A nanobody against a DUF1871 family protein

The starting design is a 120-residue nanobody that sits across helices and neighbouring loops of its target, a DUF1871 family protein from Sphingomonadaceae. All structures and binding changes here come from a prediction model's assessment of each variant's interface, not from measurement.

Target sequence: MTELDAIKMLLWKEWDPIGVNDDPNASGEYDAYAEQLYGMLSRGADDDELARHLSWCVTALIGLGADDAHSSSIARKAVAIHLCHARK

Starting nanobody: QVQLQESGGGLVQAGGSLRLSCAASGSFFSLYDMGWYRQAPGKQRELVAHSFASGFIHYADSVKGRFTISRDNAKNTVYLQMNSLKPEDTAVYYCNAILPYSPRGIEAYWGQGTQVTVSS

This is the structural model for those sequences.
Amino acid sequence: MTELDAIKMLLWKEWDPIGVNDDPNASGEYDAYAEQLYGMLSRGADDDELARHLSWCVTALIGLGADDAHSSSIARKAVAIHLCHARK
Amino acid sequence: QVQLQESGGGLVQAGGSLRLSCAASGSFFSLYDMGWYRQAPGKQRELVAHSFASGFIHYADSVKGRFTISRDNAKNTVYLQMNSLKPEDTAVYYCNAILPYSPRGIEAYWGQGTQVTVSS
Repeated sequence: MTELDAIKMLLWKEWDPIGVNDDPNASGEYDAYAEQLYGMLSRGADDDELARHLSWCVTALIGLGADDAHSSSIARKAVAIHLCHARK
Repeated sequence: QVQLQESGGGLVQAGGSLRLSCAASGSFFSLYDMGWYRQAPGKQRELVAHSFASGFIHYADSVKGRFTISRDNAKNTVYLQMNSLKPEDTAVYYCNAILPYSPRGIEAYWGQGTQVTVSS
């Protein structure tokens, strides 16, 4: 599984601000957001920057209330995925 | 750039129906994820319905079975058919468009909103 695919799965399974992760037909809904995180990680972003970006996506793009603790949890997992793949 | 204009709001009795329209300006309407949101006085904005460009549709639990989102790509318009309306549905309804893949990243656009008032 590629780093990007792992980030896509993380966002669909665990981030899911719209609430669609119970329907496999929606598994691609967050792909553009995952691609942004992948690009940020590739440029050296840390978990604080990813968390702020995720919260901004929820409020500014999706239009819902942010959960900063949840954004931080997802950001830390995305960094962990990146570090695991960087060992290759 | 996209400009969104909602219409079709108004005053209706409980049990009645309304159809909201959201006309989008600009090109490539079929690439947008379109949504309807609402905000009642003193409450946070909430999702009502979401139509992905892929064709997947999601509804908030509070409106399932009563509301239907649809889109007409030829007319650059998204609709919200609202049946069996309740006083709890009273809110300003907003149209939203998200372009997931733009040269500037993910872009979102919002309409100015249309008032729906459901009397008991």

Numbering runs sequentially along each chain, not by an antibody scheme. The binder's CDR2 lays Phe56 and His58 on the target loop from Ile18 to Ala26, with Phe52 against target Glu29. CDR3 covers the helices around target Ala32 and Leu61, while framework Tyr37 and Trp110 meet the target stretch from Ile62 to Leu64. Each mutant is built on the best design so far, the incumbent.

The first mutant changes Pro100 to Ile and Gly105 to Leu, at CDR3 positions that only graze target Ala32 and Gln36, respectively. The pair is predicted to render the binder far less potent than the incumbent, and no reliable pose emerges. Proline and glycine have unusual backbone preferences, so losing them may disturb the loop's shape.

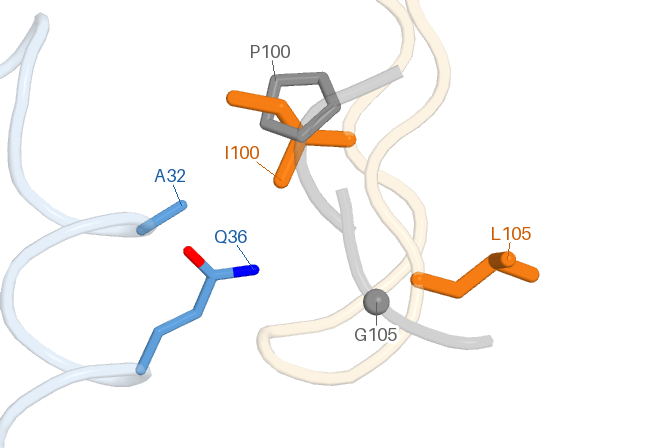
Pro100 to Ile and Gly105 to Leu near target Ala32 and Gln36, with old side chains gray, new ones orange and target residues blue. These views use one predicted model apiece and draw its polar contacts as dashes; the description keeps to bonds found in a majority of the models.

Next come Asp33 to Ser in CDR1 and Tyr101 to Gln in CDR3. The aspartate sits near the like charge of target Glu29, while the tyrosine packs against and hydrogen bonds to both target Glu35 and Ala32, the latter through its backbone. Relative to the incumbent, this makes a much poorer binder in the prediction. It cannot be placed with confidence; perhaps losing the ring costs more than easing the repulsion returns.

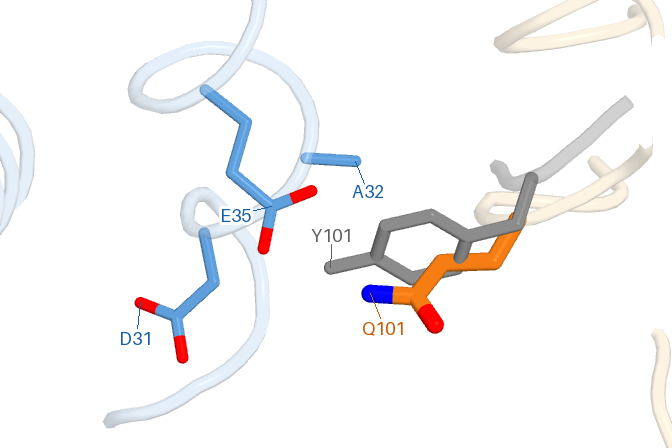
Tyr101 to Gln beside target Asp31, Ala32 and Glu35.

Phe56 to Tyr is paired with Pro100 to Leu. The phenylalanine lies across target Val20, Asp23, Asn25 and Ala26, whereas the proline hardly reaches target Ala32. This one is flagged as probably tighter than the incumbent, and both mutations carry forward. Tyr56 keeps the packing and adds a hydrogen bond to target Asp23, and Leu100 rests on target Ala32 and Tyr33. Binder His50 also picks up target Ile18, though Tyr101 loses its backbone bond. Either the hydroxyl or the added hydrophobic contact could explain the gain.

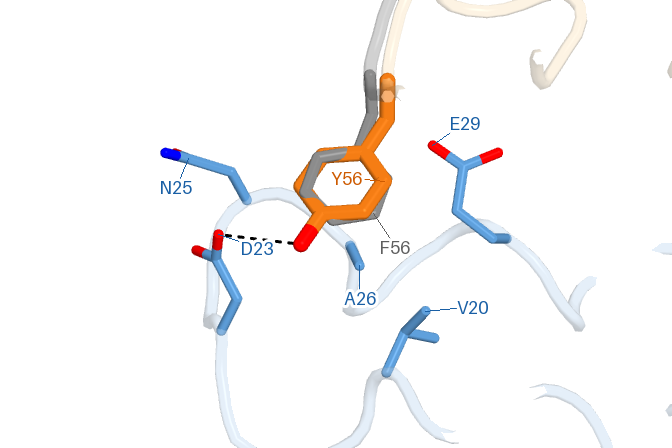
Phe56 to Tyr among target Val20, Asp23, Asn25, Ala26 and Glu29.

In CDR3, Ile98 to Leu alters the contact with target Leu61 and Ile62, and Leu100 to Val shortens the side chain on target Ala32 and Tyr33. The mutant is expected to bind far less avidly than the incumbent. Without a dependable pose the reason is a guess, but both changes stay aliphatic, which suggests that shape matters here.

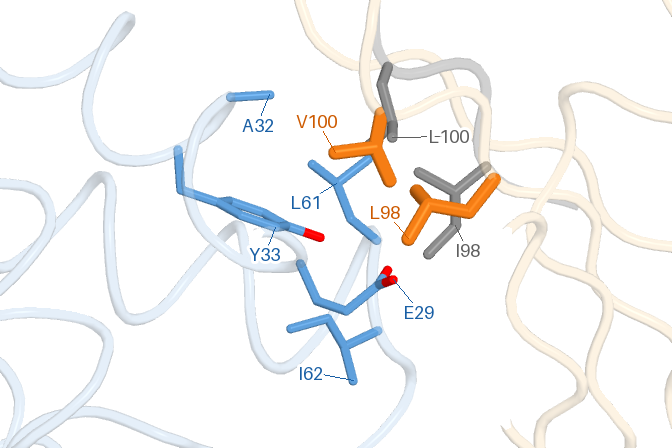
Ile98 to Leu and Leu100 to Val near target Ala32, Tyr33, Leu61 and Ile62.

Now take His58 to Lys with Ile106 to Met. The histidine touches target Ile18 and Val20 and bonds to the former's backbone; the isoleucine contacts target Ala32, Tyr33, Gln36 and Leu61. Predicted binding is improved, and this becomes the incumbent. Lys58 runs along target Ile18, Gly19 and Val20, bonding to the glycine's backbone, while Met106 trades target Ala32 for Trp56. Binder Tyr56 also reaches target Glu29. The longer, flexible side chains may simply follow the surface better.

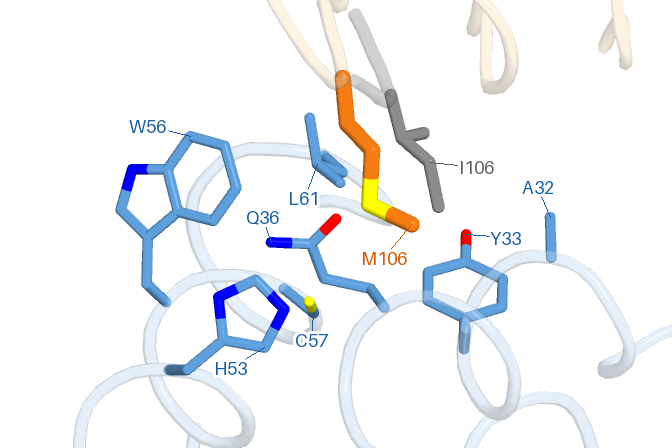
Ile106 to Met among target Ala32, Tyr33, Gln36, Trp56 and Leu61.

His50 to Trp enlarges the CDR2 residue on target Ile18, and Met106 to Leu branches the one lying among target Tyr33, Gln36, Trp56 and Leu61. As modelled, this mutant probably binds less strongly than the incumbent. Trp50 finds no new partner, and Leu106 misses target Trp56. Binder Tyr37 and Leu100 also shed packing, and Tyr101 loses its bond to target Glu35, hinting that the interface shifts.

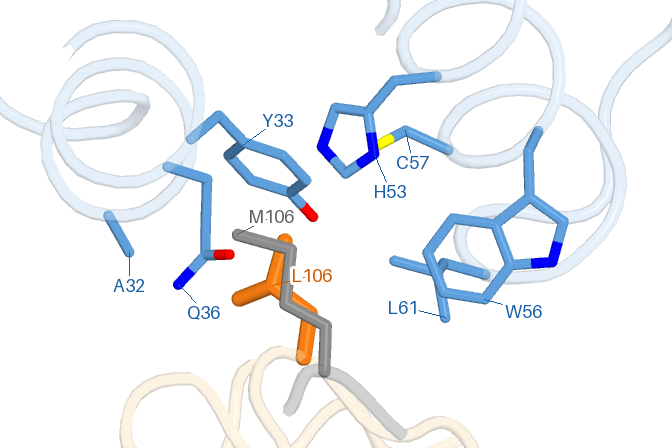
Met106 to Leu near target Tyr33, Gln36, Trp56 and Leu61.

Ser54 to His and Tyr56 to Phe replace two CDR2 residues that hydrogen bond to target Glu29 and Asp23, respectively. Together they may, by the prediction, leave the binder far less potent than the incumbent. His54 only brushes target Glu29, and Phe56 keeps its loop packing but loses the bond and its own contact with that glutamate. The two carboxylates plausibly need their hydroxyl partners.

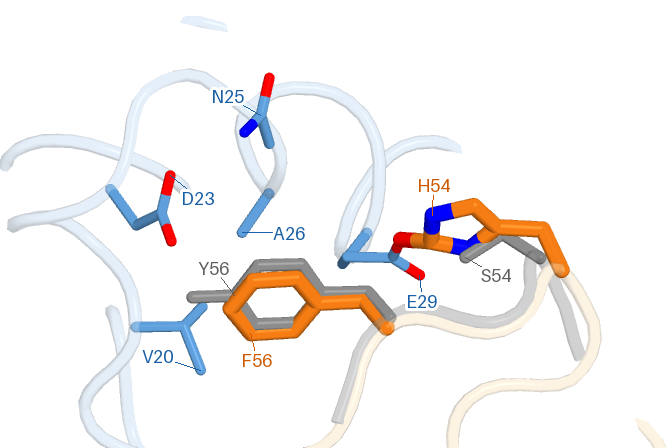
Ser54 to His and Tyr56 to Phe facing target Val20, Asp23 and Glu29.

Phe52 to His and Tyr56 to His swap the ring on target Ile18, Val20 and Glu29 and the ring bonded to target Asp23. Against the incumbent, the computed result is a much poorer binder, with no trustworthy pose. Smaller, more polar imidazoles may cover the nonpolar patch around target Val20 inadequately.

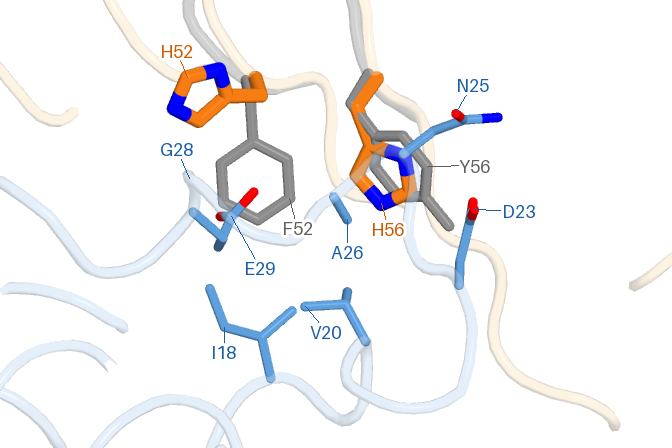
Phe52 to His and Tyr56 to His around target Ile18, Val20, Asp23 and Glu29.

Lys58 to Asn shortens the side chain along target Ile18 to Val20, and Glu107 to Asp trims a CDR3 residue that scarcely meets target Leu61. The prediction flags this as probably looser than the incumbent. Asn58 bonds to the backbone of target Ile18 but packs only against Val20, while Asp107 remains peripheral. Lost packing along the lysine is the likelier cause, though it is not isolated.

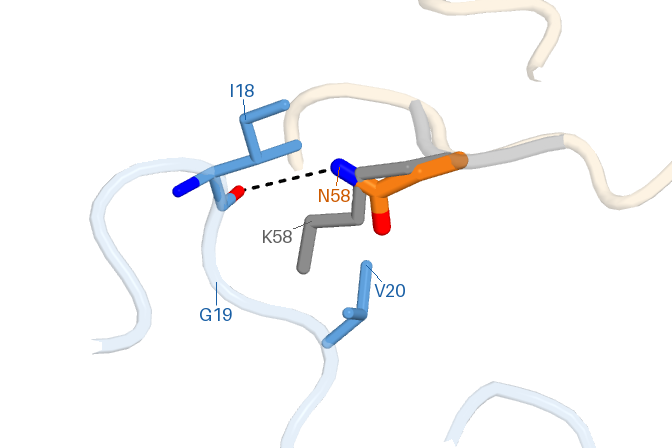
Lys58 to Asn beside target Ile18, Gly19 and Val20.

Met106 to Phe and Ala108 to Tyr put rings in CDR3, where the methionine reaches target Trp56 and both residues touch target Leu61. The mutant is expected to bind less avidly than the incumbent. Yet Phe106 adds target Ala32 and Cys57, Tyr108 adds target Trp56 and Ala60, and binder Trp110 gains packing and a backbone bond. Only binder Tyr56's contact with target Glu29 goes, so the contacts do not readily explain the result.

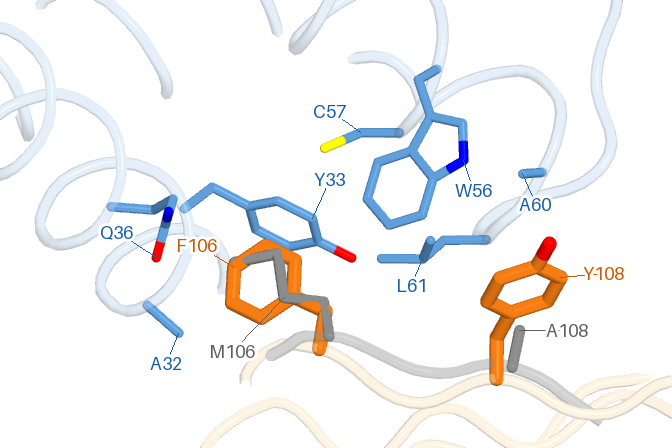
Met106 to Phe and Ala108 to Tyr against target Trp56, Cys57, Ala60 and Leu61.

Phe52 to Trp enlarges the ring on target Ile18, Val20 and Glu29, while Ser54 to Ala removes the hydroxyl bonded to that glutamate. Modelled binding is severely impaired relative to the incumbent, and the pose is uncertain. Crowding by the indole, the missing bond, or both could be responsible.

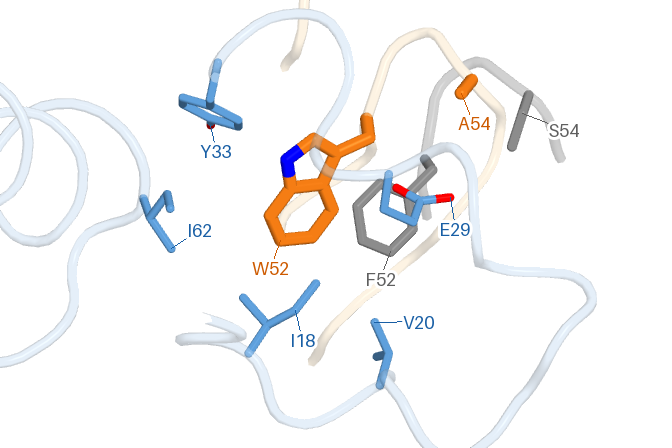
Phe52 to Trp and Ser54 to Ala near target Ile18, Val20 and Glu29.

His50 to Tyr comes with Tyr101 to Arg. The histidine leans on target Ile18, and the old tyrosine lies on target Ala32 and Glu35, hydrogen bonding to the latter. This mutant is predicted to bind more strongly and takes over as incumbent. Tyr50 holds the same contact, while Arg101 stays on target Ala32 and forms a salt bridge with Glu35. Charge pairing on this acidic helix is an appealing explanation, but Tyr50 may contribute too.

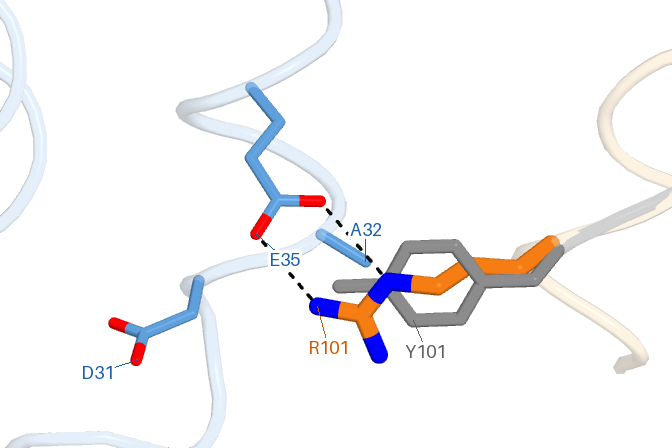
Tyr101 to Arg beside target Asp31, Ala32 and Glu35.

Tyr50 to Phe and Phe52 to Leu alter two residues on target Ile18, the second also touching target Val20 and Glu29. The pair is expected to render the binder far less potent than the incumbent. Phe50 keeps its contact, but Leu52 retains only target Glu29, which loses its bond from binder Ser54 and lies near binder Asp33 again. Framework Arg45 also loses its bond to the backbone of target Gly63. The ring at 52 may help seat the whole binder.

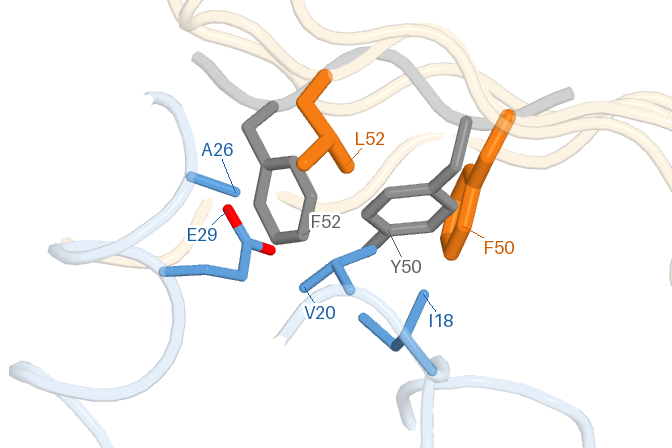
Tyr50 to Phe and Phe52 to Leu near target Ile18, Val20 and Glu29.

Tyr56 to Arg replaces the ring spanning target Val20 to Glu29, and Arg101 to Tyr reverts the residue paired with target Glu35. Relative to the incumbent, this makes a poorer predicted binder. Arg56 bonds to the backbone of target Asn25 but abandons Val20, Asp23 and Ala26, and Tyr101 offers a hydrogen bond in place of the salt bridge. Both losses plausibly count; nearby acids do not guarantee arginine a partner.

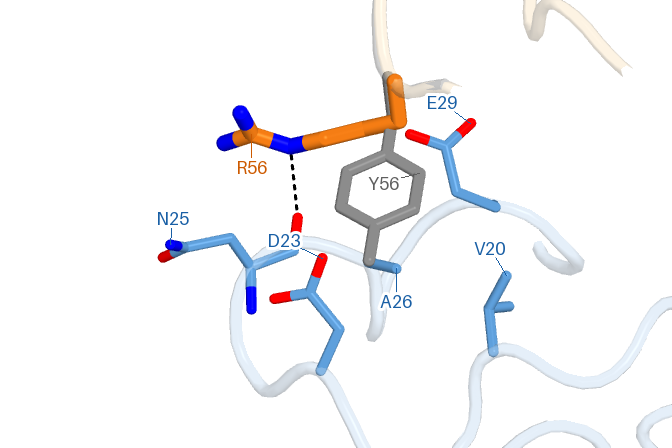
Tyr56 to Arg among target Val20, Asp23, Asn25, Ala26 and Glu29.

Phe52 to Tyr adds a hydroxyl to the ring against target Ile18, Val20 and Glu29, and Leu100 to Val cuts back the residue on target Ala32 and Tyr33. The computed verdict is probably much looser than the incumbent, with no convincing pose. The hydroxyl may be hard to bury, but Val100 also featured in an earlier large drop and could be responsible.

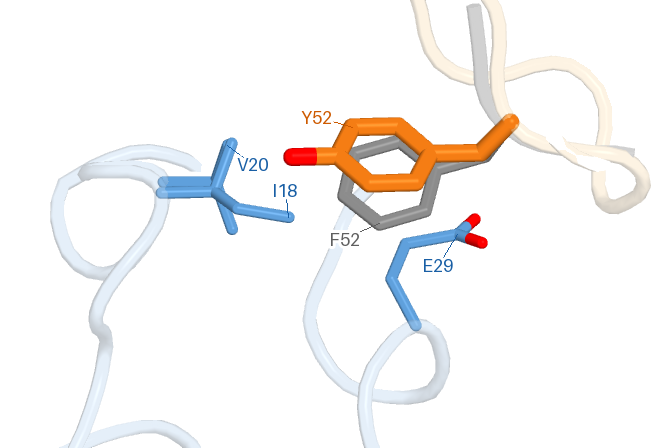
Phe52 to Tyr, laid onto the earlier design's pose, with target Ile18, Val20 and Glu29.

Tyr56 to Phe and Met106 to Ile restore starting residues where the incumbent bonds to target Asp23 and reaches target Trp56. The mutant is predicted to bind far less avidly than the incumbent. Both interactions vanish, as does binder Arg45's bond to target Gly63. This supports the value of tyrosine and methionine without separating their shares.

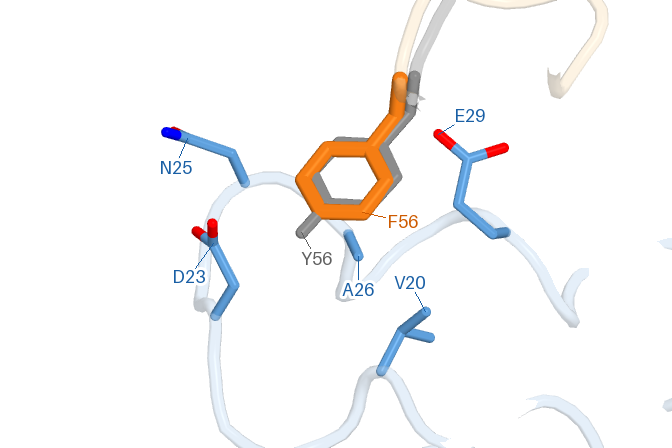
Tyr56 to Phe beside target Val20, Asp23, Asn25, Ala26 and Glu29.

The best design overall carries His50 to Tyr, Phe56 to Tyr, His58 to Lys, Pro100 to Leu, Tyr101 to Arg and Ile106 to Met. Its interface is confidently modelled, and its predicted binding is far better than the starting design's.

Final nanobody: QVQLQESGGGLVQAGGSLRLSCAASGSFFSLYDMGWYRQAPGKQRELVAYSFASGYIKYADSVKGRFTISRDNAKNTVYLQMNSLKPEDTAVYYCNAILLRSPRGMEAYWGQGTQVTVSS

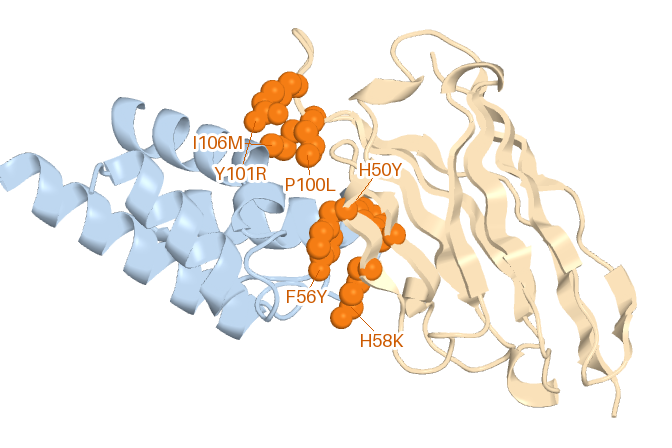
The final complex, with the target pale blue, the binder pale orange and side chains that differ from the start as orange spheres.

Because the mutations came in pairs, preferences at single positions remain inferences. In CDR2, the predictions favor Tyr50 and Phe52 over the target's Ile18 and Val20 patch, hydroxyls on Ser54 and Tyr56 for target Glu29 and Asp23, and a long Lys58 along the target loop. In CDR3, they favor aliphatic Ile98 and Leu100 on the helices, positive Arg101 opposite target Glu35, flexible Met106 reaching target Trp56, and a small Ala108. Binder Tyr37, Arg45, Asn96 and Trp110, never varied, hold the target stretch from Leu61 to Leu64. The predictions disfavor combinations that replace Phe52, remove the hydroxyls at 54 and 56, put a beta-branched residue at 100, or exchange Met106 for a branched or aromatic side chain.